# A nanobody interface with AdaA

The target was the bifunctional transcriptional activator/DNA repair enzyme AdaA, possibly a single domain of it: MSRAAEETNRRMLRARDAMDRDYARPLDVPALARIAHVSPAHFSRTFRATFGETPHRYLQRRRVERAMYLLRETGRSVTDIAFAVGFASPGTFSRTFRDIVGRSPRAYREEAVAAGVPTCFTMAWSRPD

The starting nanobody (VHH) was: EVQLVESGGRLVRTGGSLRLSCAASGSDFEDLDFGWFRQAPGKEREVVALIGSSKSWPWHADFVKGRFTISRDNAKNTVYLQMNSLKPEDTAVYYCAAKRDNGWFQYWGQGTQVTVSS

This is the structural model for those sequences.
Amino acid sequence: MSRAAEETNRRMLRARDAMDRDYARPLDVPALARIAHVSPAHFSRTFRATFGETPHRYLQRRRVERAMYLLRETGRSVTDIAFAVGFASPGTFSRTFRDIVGRSPRAYREEAVAAGVPTCFTMAWSRPD
Amino acid sequence: EVQLVESGGRLVRTGGSLRLSCAASGSDFEDLDFGWFRQAPGKEREVVALIGSSKSWPWHADFVKGRFTISRDNAKNTVYLQMNSLKPEDTAVYYCAAKRDNGWFQYWGQGTQVTVSS
Repeated sequence: MSRAAEETNRRMLRARDAMDRDYARPLDVPALARIAHVSPAHFSRTFRATFGETPHRYLQRRRVERAMYLLRETGRSVTDIAFAVGFASPGTFSRTFRDIVGRSPRAYREEAVAAGVPTCFTMAWSRPD
Repeated sequence: EVQLVESGGRLVRTGGSLRLSCAASGSDFEDLDFGWFRQAPGKEREVVALIGSSKSWPWHADFVKGRFTISRDNAKNTVYLQMNSLKPEDTAVYYCAAKRDNGWFQYWGQGTQVTVSS
């Protein structure tokens, strides 16, 4: 691996680390490129070459993973969770969630509750939002 | 407890400009993150712009970049949305919302109507 390729990998890792920390914030290509110290025109292609997926797809996966946790552990509405994890709309969130997880956020939550959440947590789930 | 009141929504012509204001009452304005959201009839609510509690870089949705600018004035406990080059597609009820830290957008205003005529 050339020294230039090693430096490129380190720069892409900085951007990925930022996405892991700040997935709920709006990290667009210009912001990520600035973090990686590369041009925006170069960033998305280089990120995909380095990690095997686009920055957008990576960020979506991080957000959905957090949403799965929130669906299991809180009684917050799907809309509230969508905005909390960084999606711009509940529709985009639900489509992305279904694409990644294989079921809707509501169905996922219902299945998780049925799988034996403790009685005190079940009572918390049943309260209105 | 925080209360938010939007103002400034009105009818404007395509290409016009408008500034929305969001007056926040309650304590700790400087600790809140703010956002402008919008909802057109028959459409879902969507994020327009966000601004952080520490005056972090403002963020704007792609569909308004270059046209809308979010800002905040901590001395006046007010958040603004400057809207330029307005299009009929920008017609919606605009909401101001606030949250603490990594929490939820817990505080919402009642909304202000913006209508852009051809």

The site included loop residues around target Pro26 and a largely helical region from Leu70 to Gly91. Binder Leu50 and Trp59, in CDR2, lay against target Pro26, while Trp104, in CDR3, and the framework residues Phe37, Glu44 and Val47 met the helical region.

Residues are numbered sequentially along each chain, without an antibody numbering scheme. All structures and binding outcomes here are predictions, with no experimental measurements behind them.

## CDR2 and the target's Pro26

The first design, Trp59Val/Asn102Phe, replaced a tryptophan resting on target Pro26 and a CDR3 asparagine with no steady contact. Against the start, predicted binding was worse. No reliable pose emerged. Valine may have been too small to cover the proline, but either mutation could have been responsible.

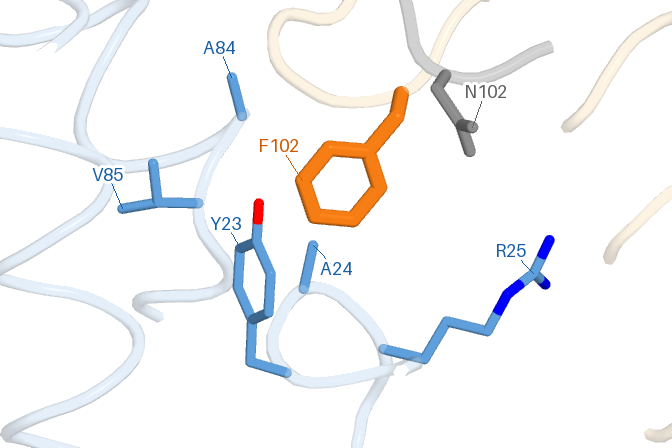
Asn102Phe laid onto the earlier pose, with the old side chain gray, the new one orange, and target residues including Ala24, Arg25 and Ala84 blue. Dashes in these pictures mark polar contacts in a single prediction; the text goes by what most predictions agree on, which may be fewer bonds.

Leu32Gln/Trp59Phe changed a CDR1 leucine without steady contact and the same ring on target Pro26. With this pair, the binder was predicted to hold the target more firmly, and both were carried forward. Gln32 also lacked a partner and Phe59 still covered the proline, so the contacts did not explain the gain.

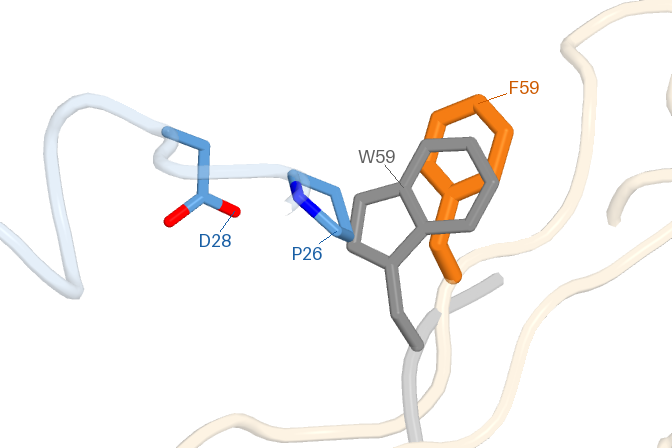
Trp59Phe beside target Pro26 and Asp28.

Ser53Pro/Phe59Trp replaced a serine that grazed target Arg25 and returned the ring on target Pro26 to tryptophan. Recognition was expected to improve, and this became the best design so far. Both positions kept their contacts, while binder Trp57 gained one with target Leu27. Proline may have stiffened CDR2 favorably, although its effect was not isolated.

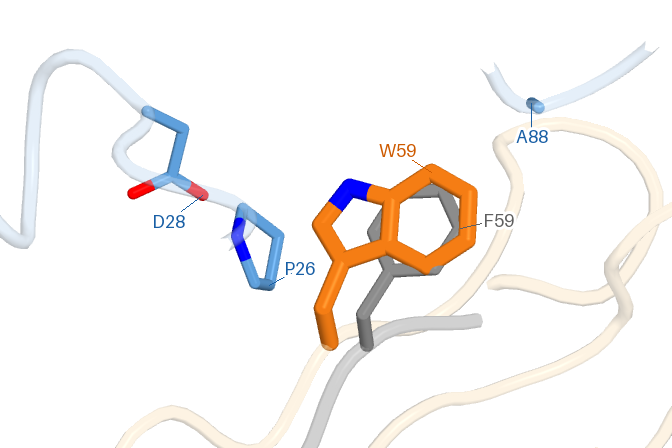
Phe59Trp beside target Pro26, Asp28 and Ala88.

## CDR3 and the aromatic contacts

Lys99Arg replaced a CDR3 lysine that only just reached target Ala24. The variant showed better predicted binding and was carried forward. Arg99 formed a hydrogen bond to that alanine's backbone, although binder Glu44 lost one to target Ser89. Arginine's longer reach and additional donor groups probably suited the backbone of this loop.

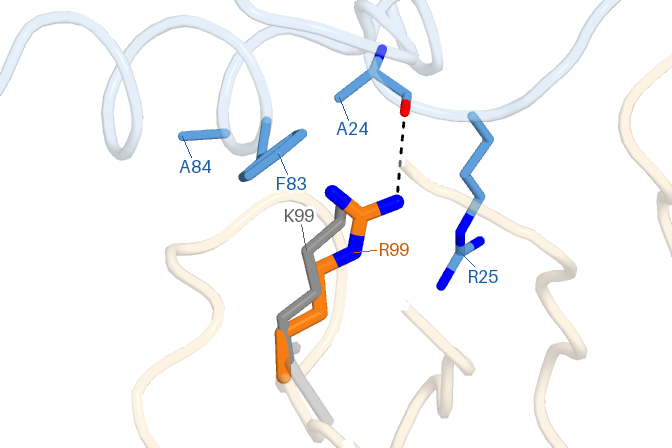
Lys99Arg with target Ala24, Arg25, Phe83 and Ala84.

Trp57Gly/Trp104Arg removed a CDR2 ring lying against target Arg25 and a CDR3 ring nestled among target Leu70, Arg76, Asp80, Ile81 and Ala84. Computed engagement waned sharply, and the pair was dropped. The binder could not be placed confidently, plausibly because it had lost two broad packing surfaces at once.

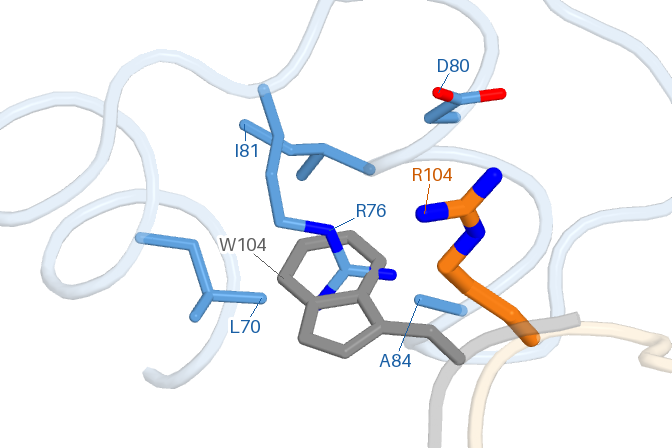
Trp104Arg among target Leu70, Arg76, Asp80, Ile81 and Ala84.

Gly103Thr added a side chain where CDR3 brushed target Ala84. Compared with the best design so far, predicted binding was worse, so glycine stayed. Threonine made the same marginal contact, which left the loss unexplained. The loop may need a backbone conformation that glycine adopts more easily.

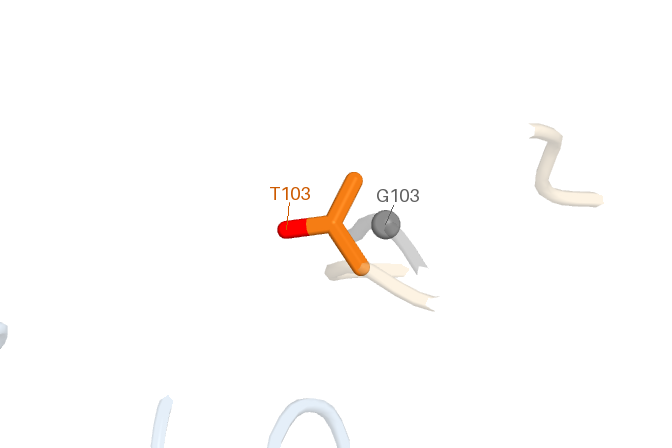
Gly103Thr, with no target residue close enough to be drawn.

Trp57Ile/Phe105Lys exchanged the ring on target Arg25 and a CDR3 ring on target Phe83. With these mutations, the modelled binder held the target far less firmly, and neither was kept. No dependable pose was found. Lysine would be a poor partner for a nonpolar ring, though isoleucine could also have contributed.

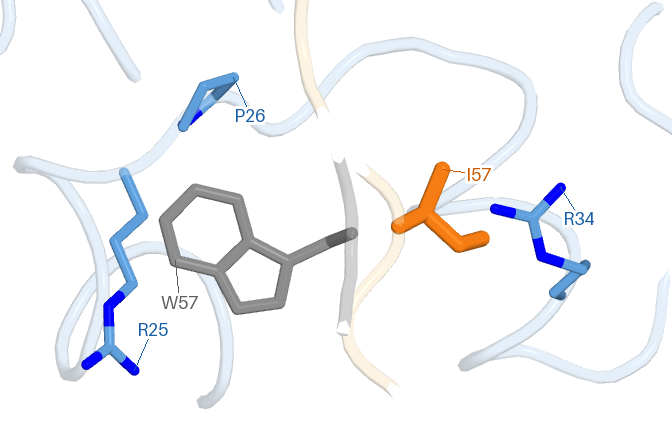
Trp57Ile laid onto the earlier pose, near target Arg25, Pro26 and Arg34.

Trp104Tyr put a smaller ring into the patch formed by target Leu70, Arg76, Asp80, Ile81 and Ala84. Recognition was expected to continue essentially unaltered, and tryptophan was retained. Tyrosine touched the same residues, and binder Arg99 gained a hydrogen bond to the backbone of target Ala84. Either aromatic face apparently covered the patch adequately.

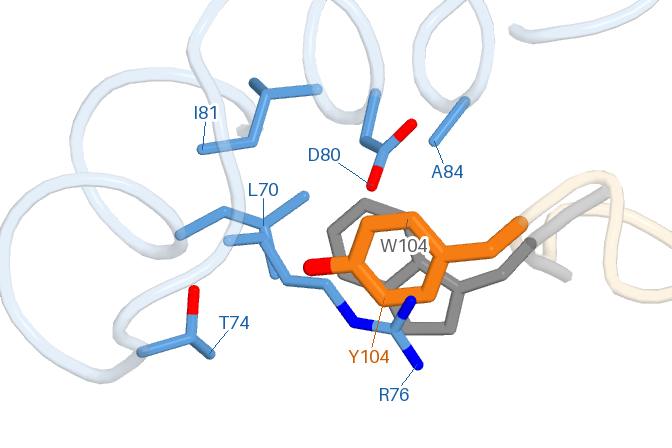
Trp104Tyr among target Leu70, Thr74, Arg76, Asp80, Ile81 and Ala84.

## Around the target's Arg25 and Pro26

Leu50Met/Gly103Thr altered the leucine against target Pro26 and the glycine near target Ala84. The variant showed poorer predicted binding and was set aside. Met50 and Thr103 only skimmed those partners, although binder Arg99 gained a hydrogen bond to the target's Ala84 backbone and Trp104 reached target Thr74. Gly103Thr had been unfavorable alone, so the effect of methionine remained uncertain.

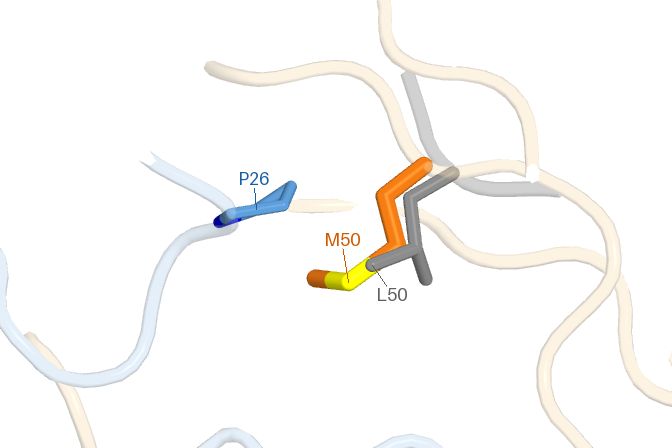
Leu50Met beside target Pro26.

Trp57Ser/Arg99Phe replaced the ring on target Arg25 and the arginine bonded to the target's Ala24 backbone. Predicted engagement fell steeply, and both mutations were discarded. The complex had no trustworthy pose. Serine offers little packing surface and a phenyl ring cannot donate arginine's hydrogen bond, so both losses may have mattered.

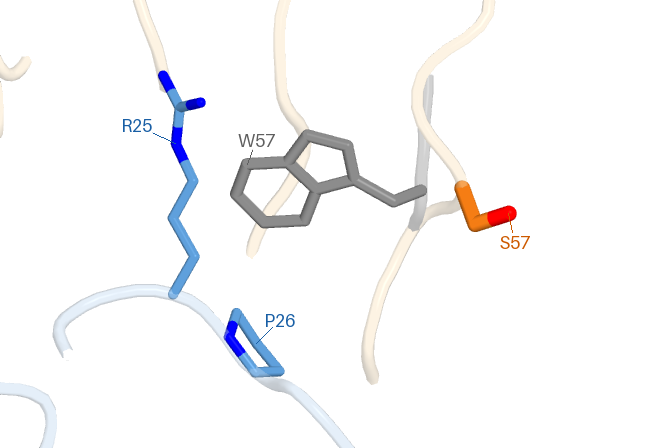
Trp57Ser laid onto the earlier pose, near target Arg25 and Pro26.

Trp57Ile alone changed only the residue lying against target Arg25. Relative to the best design so far, computed binding was worse, and tryptophan stayed. Isoleucine lost that contact and merely grazed target Arg34. Hydrophobicity therefore seemed insufficient here, perhaps because an indole offers arginine a flat, electron-rich face that isoleucine lacks.

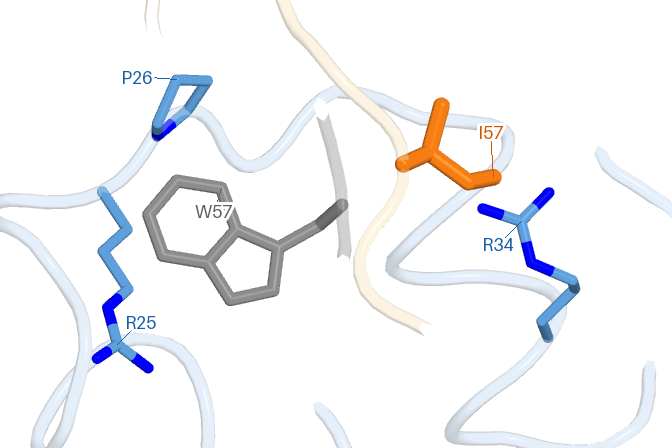
Trp57Ile near target Arg25, Pro26 and Arg34.

Asp101Tyr/Phe105Met changed a CDR3 aspartate in faint contact with target Arg25 and the ring on target Phe83. With this pair, the binder was predicted to grip the target much less firmly, and neither was adopted. Its placement was uncertain. Lost aromatic packing or crowding by tyrosine could have accounted for the decline.

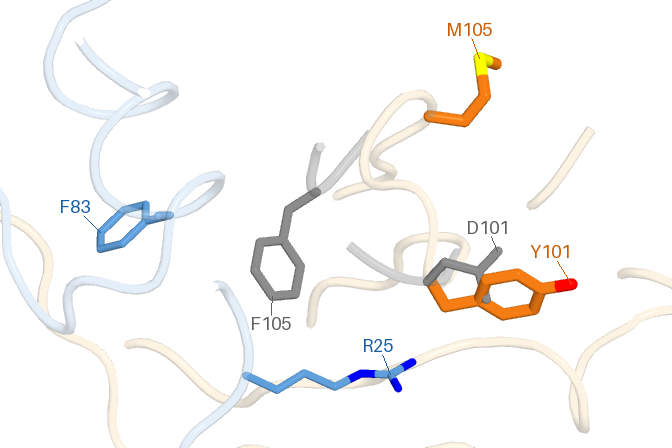
Asp101Tyr/Phe105Met laid onto the earlier pose, with target Arg25 and Phe83.

Trp57Glu/Gly103His replaced the tryptophan on target Arg25 and the glycine beside target Ala84. Recognition was expected to deteriorate greatly, and the design was rejected. No confident model of the complex resulted. Any attraction between glutamate and the arginine apparently failed to offset changes at two positions that had each been sensitive alone.

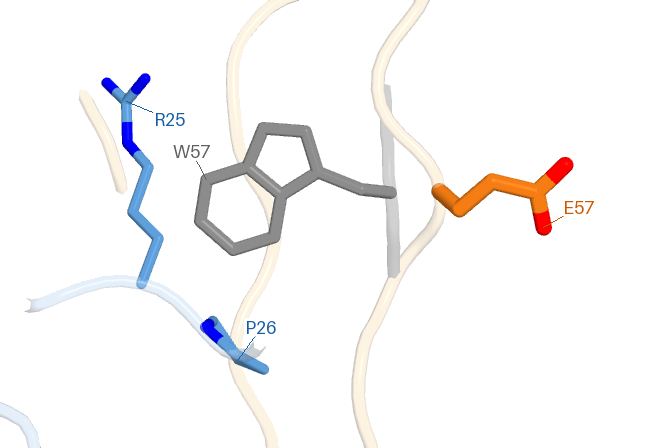
Trp57Glu laid onto the earlier pose, near target Arg25 and Pro26.

Leu50Val/Trp104Tyr shortened the side chain on target Pro26 and exchanged the ring in the patch around target Ile81. The variant showed weaker modelled binding and was not kept. Val50 had no steady contact, whereas Tyr104 preserved its packing and binder Arg99 again bonded to the target's Ala84 backbone. Since Trp104Tyr alone had been about neutral, valine's shorter reach was the likely cause.

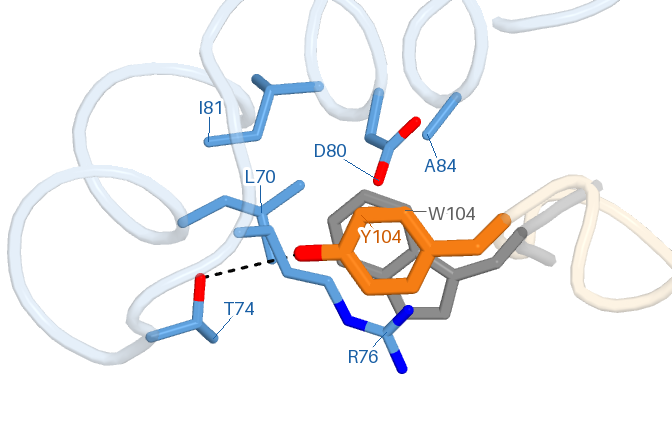
Trp104Tyr with target residues including Leu70, Arg76, Ile81 and Ala84.

## The middle of CDR3

Asn102Ser/Trp104Arg replaced an asparagine that, in the best design so far, hydrogen-bonded to the target's Arg21 backbone and rested on its Ala24, together with the ring in the helical patch. Predicted engagement waned, and the pair was dropped. Ser102 lay against target Arg25 instead. Arg104 formed a salt bridge with target Asp80 but pressed against the like-charged target Arg76 and lost the nonpolar contacts. Repulsion, poorer packing and the missing hydrogen bond could all have contributed.

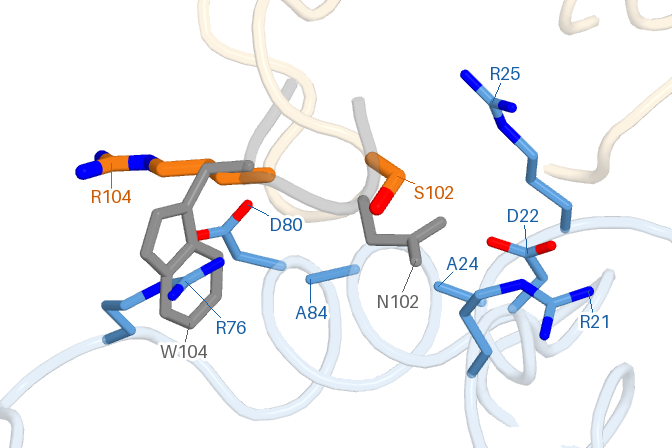
Asn102Ser/Trp104Arg with target residues including Arg21, Arg25, Arg76 and Asp80.

Asp101Thr removed a negative charge that barely reached target Arg25. Against the best design so far, predicted binding was about equivalent, and aspartate remained. Threonine packed against that arginine and hydrogen-bonded to it, but binder Asn102 lost its packing on target Ala24. The gain and loss may have cancelled.

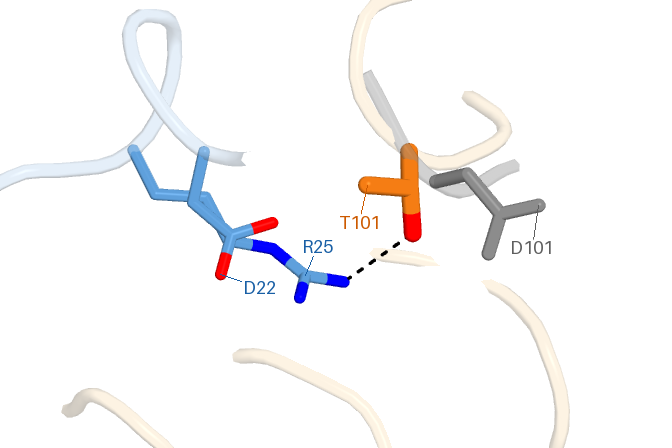
Asp101Thr beside target Asp22 and Arg25.

## The whole interface

The best design overall differed from the start by Leu32Gln/Ser53Pro/Lys99Arg: EVQLVESGGRLVRTGGSLRLSCAASGSDFEDQDFGWFRQAPGKEREVVALIGPSKSWPWHADFVKGRFTISRDNAKNTVYLQMNSLKPEDTAVYYCAARRDNGWFQYWGQGTQVTVSS

Its predicted binding was far better than that of the start, and its interface was modelled with moderate confidence. Of these mutations, only Lys99Arg had been assessed alone.

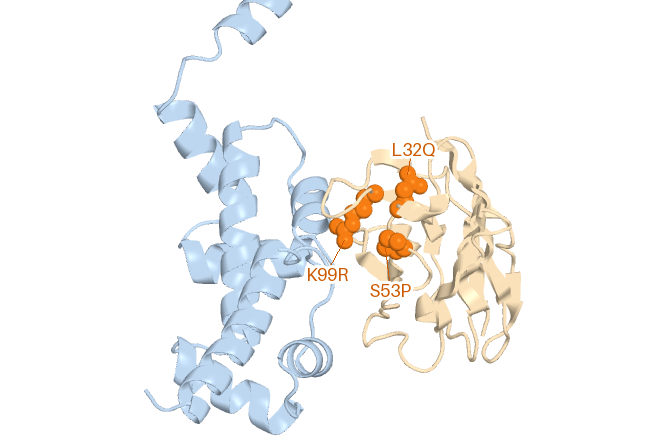
The final complex, with the target pale blue, the binder pale orange and the side chains that differ from the start as orange spheres.

At the target's loop, the predictions favored a binder with Trp57 against Arg25, Leu50 and an aromatic residue 59 against Pro26, and Arg99 bonded to the Ala24 backbone. In the final model, binder Asp33 also formed a salt bridge with target Arg25, and Asn102 bonded to the target's Arg21 backbone. Binder Gln32 and Pro53 accompanied gains without a clear contact role, and position 101 accepted aspartate or threonine.

At the helical region, the predictions favored tryptophan or tyrosine at binder position 104, glycine at 103 and probably phenylalanine at 105, against target Phe83. The framework, which was never varied, added Phe37, Arg45 and Val47 around that same ring, and Glu44 at target Pro90 and Gly91.

The predictions argued against removing the binder's ring at 57, enlarging Gly103 or shortening Leu50. Nonaromatic residues at 59, 104 and 105, including positive charges at the last two, also appeared unfavorable, although that evidence came only from paired mutations.